# Changing a nanobody's interface with sperm-associated antigen 1-like

The target is sperm-associated antigen 1-like from Euteleostomi, possibly a single domain of the protein, and the binder is a nanobody.

Target sequence: MDATALTEREKVLVASREKDKGNEAFKANDYEEAVLYYTRSLSVLPTVAGYNNRAQSEIKLQHWHNALNDCQKVLEMEPDNMKALLRRATVLEQQGNYQNAAEDLRNVLQTEPQNITATV

Starting nanobody: QVQLVESGGGLVQAGGSLRLSCAASGSDFSSYYMGWYRQAPGKQRDFLAVISKSGSTEYADSVKGRFTISRDNAKNTAYLQMNSLKVEDTAVYYCAAVVDGPDPELYWGQGTQVTVSS

The two are predicted to dock like this:
């Protein structure tokens, strides 16, 4: 770790630590603080978990546009991600976009039955 | 923990109708997303319909126009109205609930048999 730049392994470790701090803030209902830690984590290494966790924190803060952007980042990386689809559906319902929210819910339900036997 | 119990299945002639019920245990039914699936012998489970917390619906193309999902939050129950039934609709029908949260959970019922005879 004495190198002048972080390796990919070091980025993973640092991003994981910042995400864990965000998780602790989230459990304490400190959602603004959680967003700050998740943002630090994502600035080091963009991850599905980081974006998903920040999206949920932004939903708690009723920051709908920010939450939507984070959900879309997850779905670009994992199109069938259950958490991101559910969170996007929540945001879309808040925005009155009920049909697109129902489409996201359809995708959750279609994905989970096909994946249950593969992931168990 | 959510438990789901389907009922209303049985034997029906082609062209007939059935209404399935899904009774949910739990204190927060109005916050659940509810769905229906079916599984024919030797096949994977197929998505049929979903209804959101706000009552918005979406359907699989194979049942659109024939099946209608609904919910009654006062009775903690979701329904699937199935009209113009065909022999290929023969399957075990499953209710599902999606409970949102930090770690969303998907719950299944035990299923109810629907048999459509020609």
């Amino acid at each position: 770790m004495d190198a002048t730049a972080l390796t990919e392994r070091e980025k993973v470790l640092v991003a994981s630590r910042e995400k864990d701090k965000g998780n602790e803030a989230f459990k304490a209902n400190d959602y603004e603080e959680a967003v700050l830690y998740y943002t630090r984590s994502l600035s080091v290494l963009p991850t599905v978990a980081g974006y998903n966790n920040r999206a949920q924190s932004e939903i708690k803060l009723q920051h709908w546009h920010n939450a939507l952007n984070d959900c879309q980042k997850v779905l670009e990386m994992e199109p069938d991600n259950m958490k991101a689809l559910l969170r996007r559906a929540t945001v879309l319902e808040q925005q009155g976009n009920y049909q697109n929210a129902a489409e996201d819910l359809r995708n959750v339900l279609q994905t989970e039955p096909q994946n249950i036997t593969a992931t168990v | 923990q959510v438990q789901l119990v389907e009922s209303g299945g049985g034997l029906v002639q082609a062209g007939g109708s059935l209404r399935l019920s899904c009774a949910a245990s739990g204190s927060d039914f109005s916050s659940y997303y509810m769905g229906w699936y079916r599984q024919a012998p030797g096949k994977q489970r197929d998505f049929l319909a979903v209804i959101s917390k706000s009552g918005s619906t979406e359907y699989a193309d194979s049942v659109k126009g024939r099946f209608t999902i609904s919910r009654d939050n006062a009775k903690n129950t979701a329904y699937l109205q199935m009209n113009s039934l065909k022999v290929e609709d023969t399957a075990v029908y499953y209710c599902a609930a999606v409970v949102d949260g930090p770690d969303p959970e998907l719950y299944w019922g035990q299923g109810t048999q629907v048999t459509v005879s020609s």

All structures and binding effects here come from computation, and none has been measured. Numbering is sequential along each chain, with no antibody scheme applied.

The nanobody lies against a mostly helical surface. Its Y33, F47, V50 and V98 cover a hydrophobic patch formed by target L86, L105 and L109. CDR2 reaches target E93, Y98 and R106, CDR3 runs past target K83 and R87, and framework residues R45 and W108 rest on target P113. This design is the first lead.

## Round 1: V50->D and S54->R

Both positions are in CDR2, where V50 sits against target L105, R106 and L109, and S54 touches target Y98. Computed binding goes down sharply, and no reliable pose emerges. Burying a carboxylate among leucines is a plausible cause, although the two changes are not tested separately.

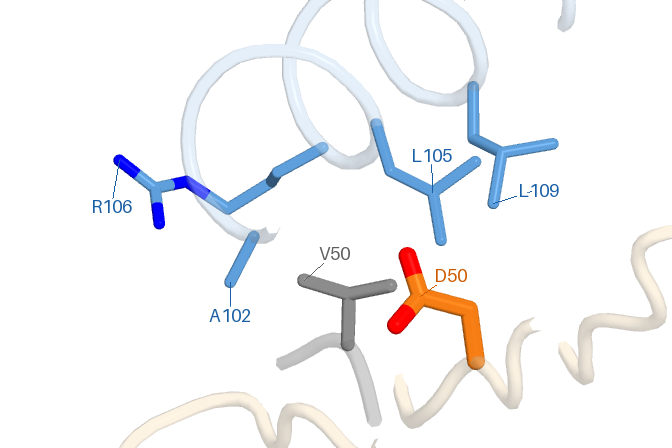
V50->D, with the old side chain in gray, the new one in orange, and target A102, L105, R106 and L109 in blue. Only one of the repeated predictions is pictured each time, with dashes for its possible hydrogen bonds; the text follows the consensus of the predictions, so the two can differ.

## Round 2: S52->K

S52, in CDR2, hydrogen-bonds to target E93. With lysine there, predicted binding is reduced and the pose is uncertain. Opposite charges look attractive on paper, but a long lysine may not fit where a short hydroxyl does.

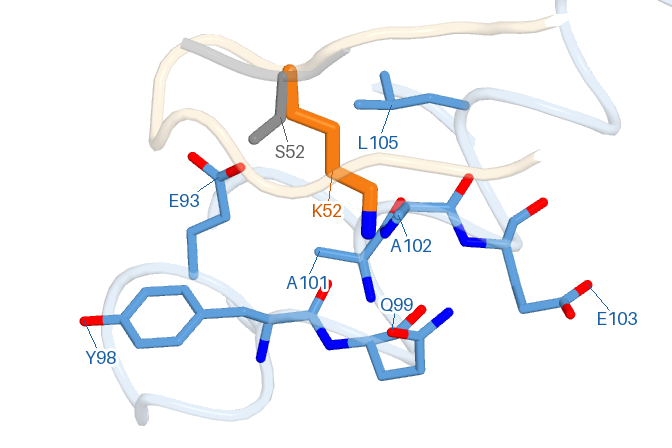
S52->K near target E93, Y98 and A102, with the variant overlaid on the earlier pose.

## Round 3: S52->N, S54->Y, V98->W and G101->S

The two serines contact target E93 and Y98. In CDR3, V98 touches target L86, and the G101 backbone bonds to target R87. This variant is expected to be a much weaker binder, with no dependable pose. Every change adds bulk, so crowding is possible, but no single one can be blamed.

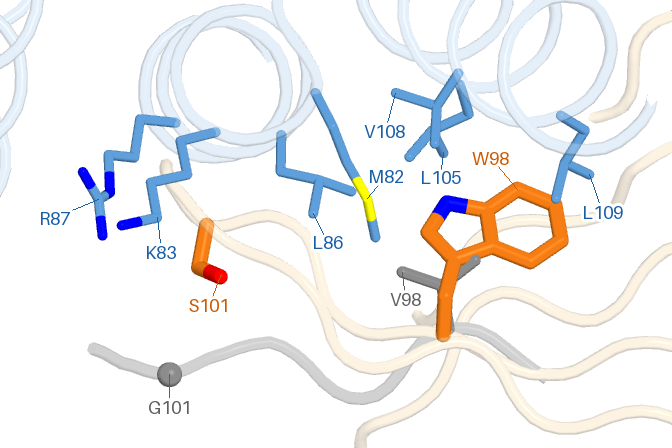
V98->W and G101->S near target L86, R87 and L109, overlaid on the earlier pose.

## Round 4: S52->D

Aspartate replaces the serine that bonds to target E93. The change is expected to reduce affinity, and the binder's placement is again uncertain. Charge repulsion could contribute, but since lysine also fares poorly, the broader inference is that this site prefers something small and neutral.

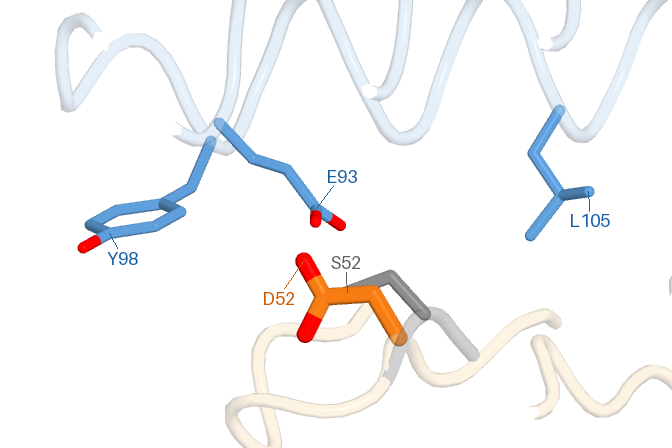
S52->D beside target E93, Y98 and L105.

## Round 5: L106->V

The binder's L106, in CDR3, leans on target E112. Predicted binding is essentially unchanged. Valine keeps that contact while binder W108 loses touch with target I116, suggesting some tolerance at this edge. The starting design remains the current lead.

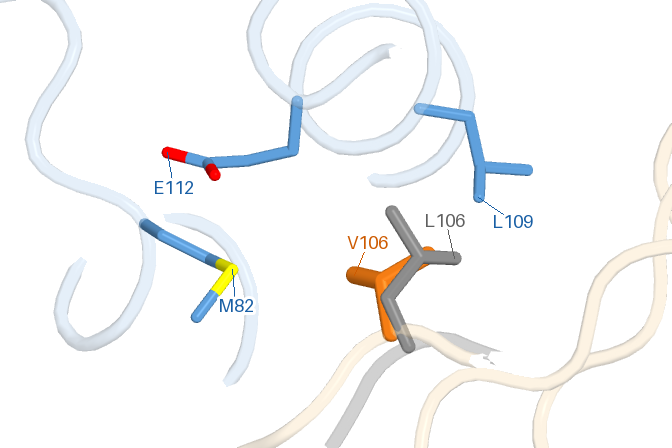
L106->V with target M82, L109 and E112.

## Round 6: Y33->F and P102->F

Y33, in CDR1, lies on target L86 and L105, while P102, in CDR3, offers a backbone hydrogen bond to target R87. Computed binding goes up, making this the current lead.

F33 retains both leucine contacts. F102 keeps the backbone bond and extends its ring to target N23, F26 and N53, though binder F47 loses target Q110. The newly covered surface is the likeliest benefit, but the changes arrive together.

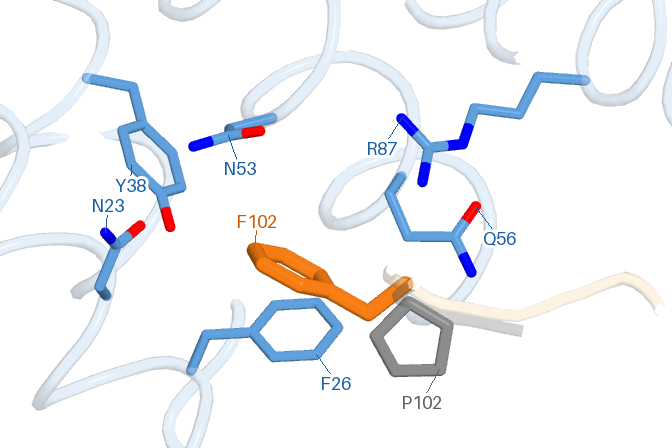
P102->F among target N23, F26, N53 and R87.

## Round 7: F33->W and S52->T

F33 covers target L86 and L105, and S52 bonds to target E93. Predicted binding stays about level, so neither change is kept. W33 adds target A89 and T90, while T52 preserves the E93 bond and touches target A102. Threonine's tolerance fits a preference for a small hydroxyl, and the extra contacts bring no evident gain.

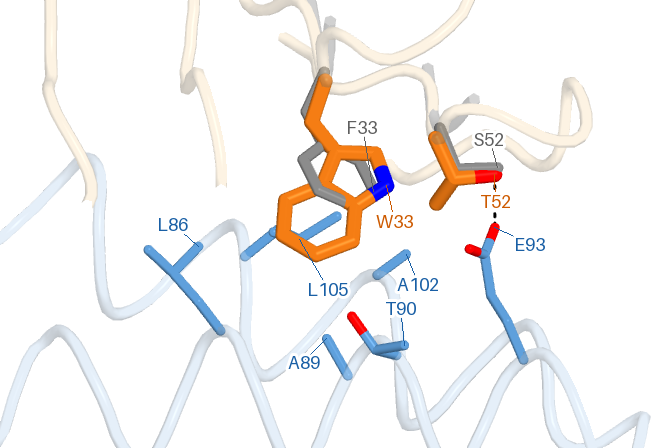
F33->W and S52->T with target L86, A89, T90, E93 and L105.

## Round 8: A96->V and D100->Y

In the current lead's CDR3, A96 only grazes target L109, and D100 brushes target L86 and T90. The pair is expected to make a weaker binder. V96 and Y100 press more firmly on L109 and T90, respectively, but binder G101 loses its bond to target R87, and F102 leaves target N53. The added bulk may disturb the loop.

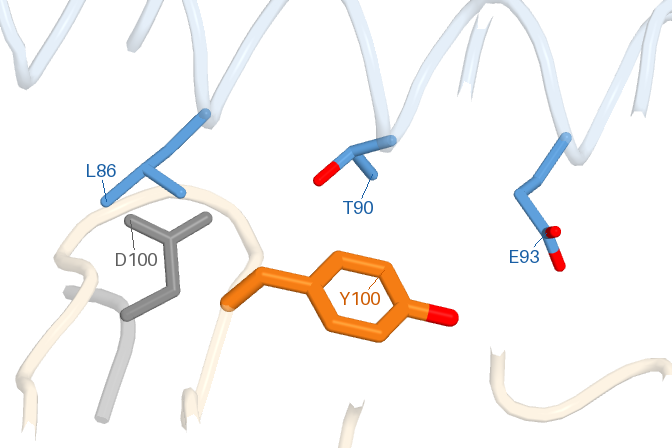
D100->Y near target L86, T90 and E93.

## Round 9: V98->I

V98 now touches target L86 and L109. Predicted binding is improved, and this variant becomes the current lead.

I98 contacts target L109 and I116 as the pose shifts. Binder Y37 gains target P113, and the D100 backbone bonds to target Q56, while the bond from G101 to target R87 disappears. A slightly larger aliphatic side chain probably suits this hydrophobic surface, though the repositioning may also matter.

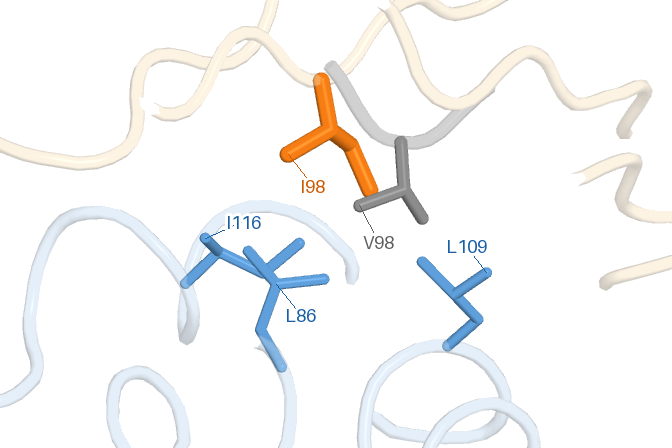
V98->I with target L86, L109 and I116.

## Round 10: F33->Y, E58->I, Y59->R and P104->G

F33 rests on target L86 and L105. In CDR2, E58 touches target A102 and forms a salt bridge with target R106, which the Y59 backbone also bonds to. P104, in CDR3, contacts target K83, L86 and I116. Computed binding falls steeply.

In the shifted pose, Y33 moves to target T90, I58 touches target E93 and A102, R59 has no stable partner, and G104 makes only glancing contact. Losing both polar links to R106 along with the proline's packing could explain the drop.

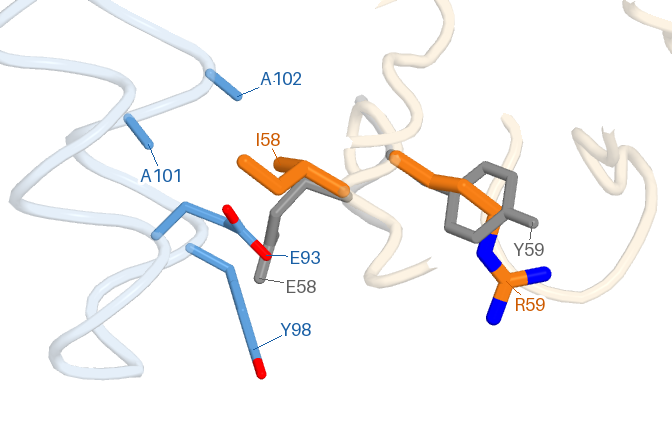
E58->I and Y59->R near target E93, Y98 and A102, with the old binder overlaid on the new pose.

## Round 11: E58->D and F102->P

E58 contacts target A102 and R106, while F102 covers target N23, F26 and K27. Together the changes are expected to reduce affinity. The pose moves, with D58 retaining the salt bridge and P102 making backbone bonds to target Q56 and R87. The ring's packing is gone, which seems the likelier cost.

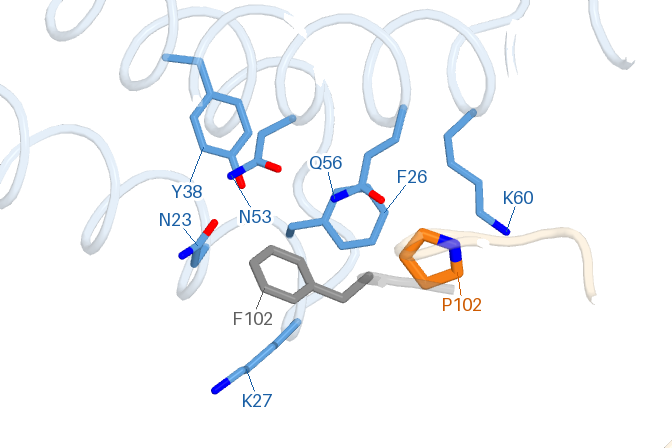
F102->P near target N23, F26, K27 and Q56.

## Round 12: F33->W, S56->D, Y59->H and F102->Y

F33 lies on target L86 and L105, and F102 on target N23, F26 and K27. In CDR2, S56 and the Y59 backbone bond to target E93 and R106, respectively. Predicted binding is reduced.

The binder shifts, and W33 gives up L86 while bonding to E93. D56 touches target Y98, H59 loses its bond, and Y102 packs against target F26 and Q56. Any of the lost contacts might be responsible.

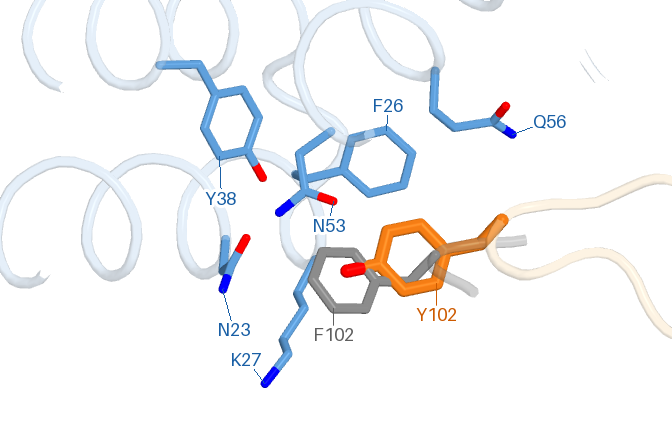
F102->Y with target N23, F26, K27 and Q56.

## Round 13: K53->R, S56->G, E58->D and D100->N

In CDR2, K53 skims target T90, S56 bonds to target E93, and E58 pairs with target R106. D100 contacts target Q56 and L86 and forms a salt bridge with target R87. The result is expected to be a stronger binder, and all four changes enter the current lead.

After a shift in pose, R53 makes a salt bridge and a backbone bond with E93. G56 has little contact, D58 keeps its salt bridge, and N100 bonds to T90. The new charge pair may help, but its share is unknown. Aspartate at 58 is evidently acceptable here, which supports suspecting F102->P in round 11.

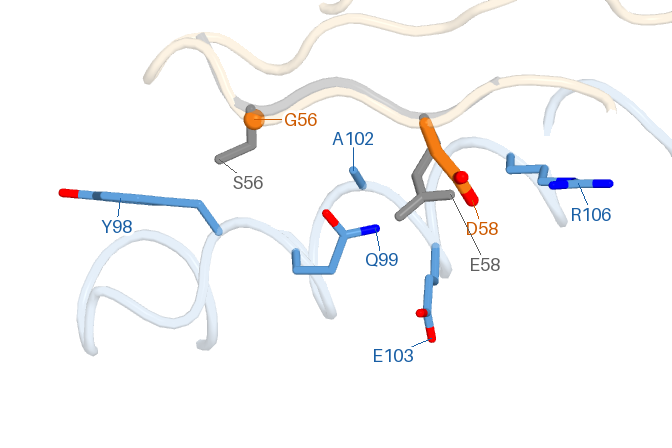
E58->D and S56->G near target Y98, A102 and R106, with the old binder overlaid on the new pose.

## Round 14: Y59->W

Y59 meets target R106 through its backbone. Computed binding goes down with tryptophan. That bond survives, and binder D58 even gains packing against R106, so the contacts do not explain the loss.

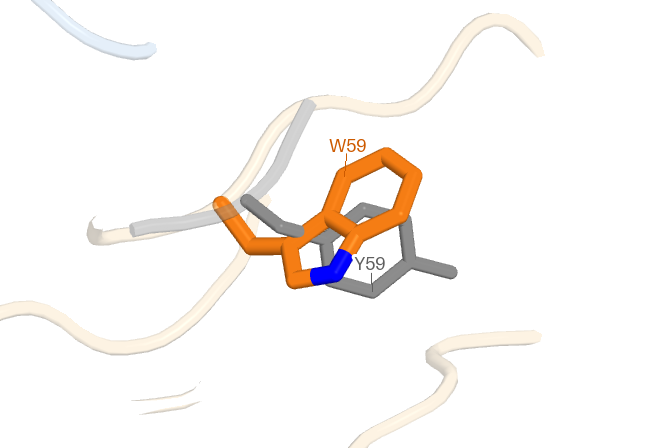
Y59->W, with no target residue near enough to be drawn.

## Round 15: F33->R and F102->S

F33 covers target L86 and L105, and F102 covers target F26 and N53 while its backbone bonds to target R87. Predicted binding is greatly reduced. R33 bonds to target T90 and pairs with target E93 but leaves L86, and S102 scarcely reaches R87. Binder S52 also loses its E93 bond. A new salt bridge apparently cannot repay the lost aromatic packing.

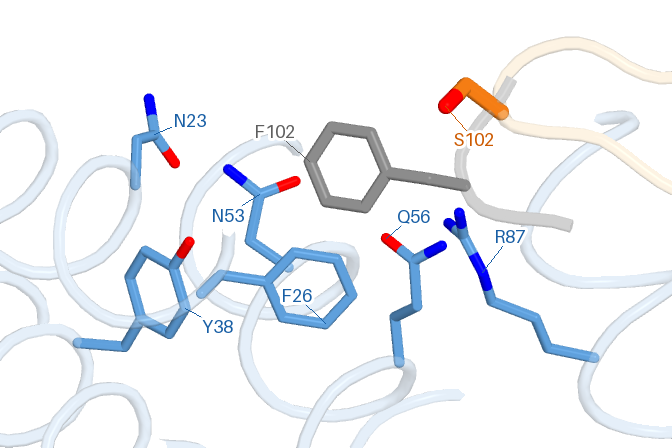
F102->S near target N23, F26, N53 and R87.

## Round 16: N100->F and F102->T

N100 hydrogen-bonds to target T90, and F102 sits against target F26 and N53. A far weaker binder is expected. The pose shifts, leaving F100 against T90 and T102 with only faint contacts, while binder F33 loses target L86. A ring at 100 does not seem to substitute for one at 102.

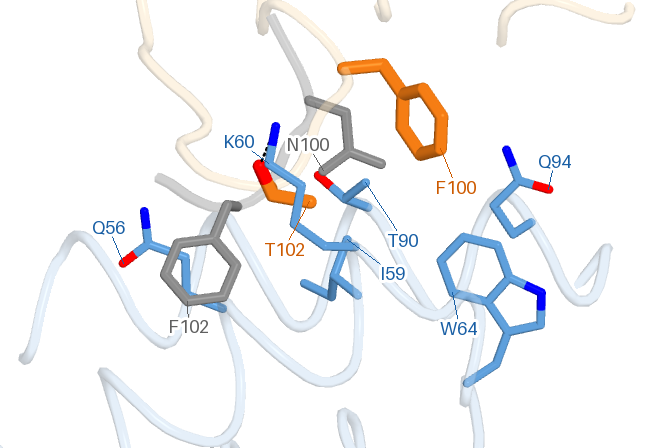
F102->T and N100->F near target Q56, K60 and T90, with the old binder overlaid on the new pose.

## Round 17: S54->R and I98->M

S54 now bonds to target E93 and touches target Y98, while I98 contacts target L86 and L109. These changes are expected to enhance affinity, and both are kept.

R54 retains a backbone bond to E93, lies along E93 and Y98, and bonds to target Q94. M98 adds target L105 and V108, perhaps because its flexible chain follows the hydrophobic surface well. Either change could contribute. Arginine's acceptance at 54 also points toward V50->D as the problem in round 1, though the background differs.

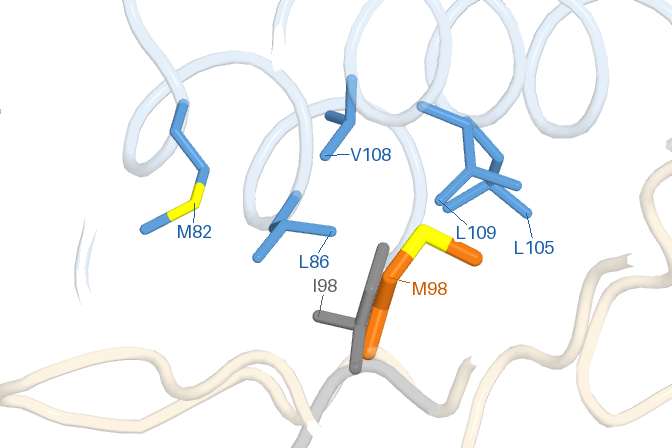
I98->M among target L86, L105, V108 and L109.

## What the target wants from a binder

The round 17 design is the best overall, with a confidently modelled interface and much stronger predicted binding than the start. It carries Y33->F, K53->R, S54->R, S56->G, E58->D, V98->M, D100->N and P102->F.

Final nanobody: QVQLVESGGGLVQAGGSLRLSCAASGSDFSSYFMGWYRQAPGKQRDFLAVISRRGGTDYADSVKGRFTISRDNAKNTAYLQMNSLKVEDTAVYYCAAMVNGFDPELYWGQGTQVTVSS

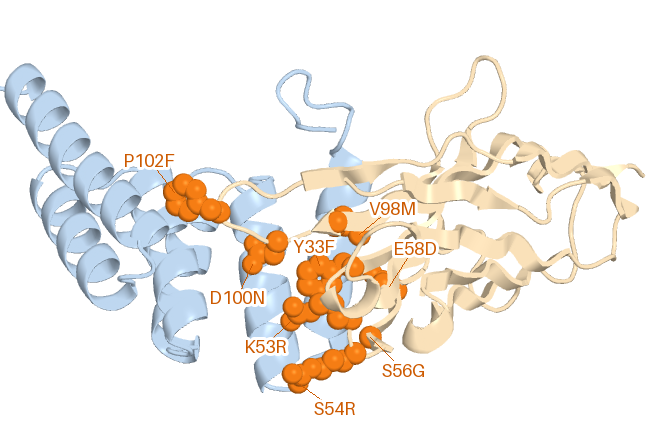
The final complex, with the target in pale blue, the binder in pale orange, and changed side chains as orange spheres.

The predictions favor hydrophobic coverage of target L86, L105 and L109, supplied by binder F33, F47, V50 and a longer nonpolar side chain at 98. They also favor phenylalanine at 102, against target F26 and its neighbors. Every variant that replaces it scores as a weaker predicted binder, although each has other changes too.

Around that core, the preferred designs meet target E93 with a small hydroxyl at 52 and arginines at 53 and 54. Target R106 is met by an acid at 58 and the Y59 backbone, and target K83 by binder D103 and P104.

The models argue against charge at 52 and tryptophan at 59. With less certainty, because the changes come in groups, they also disfavor charge at 33 or 50 and aromatic bulk at 100. Extra contacts alone do not reliably improve predicted binding, especially when existing packing is lost to make them.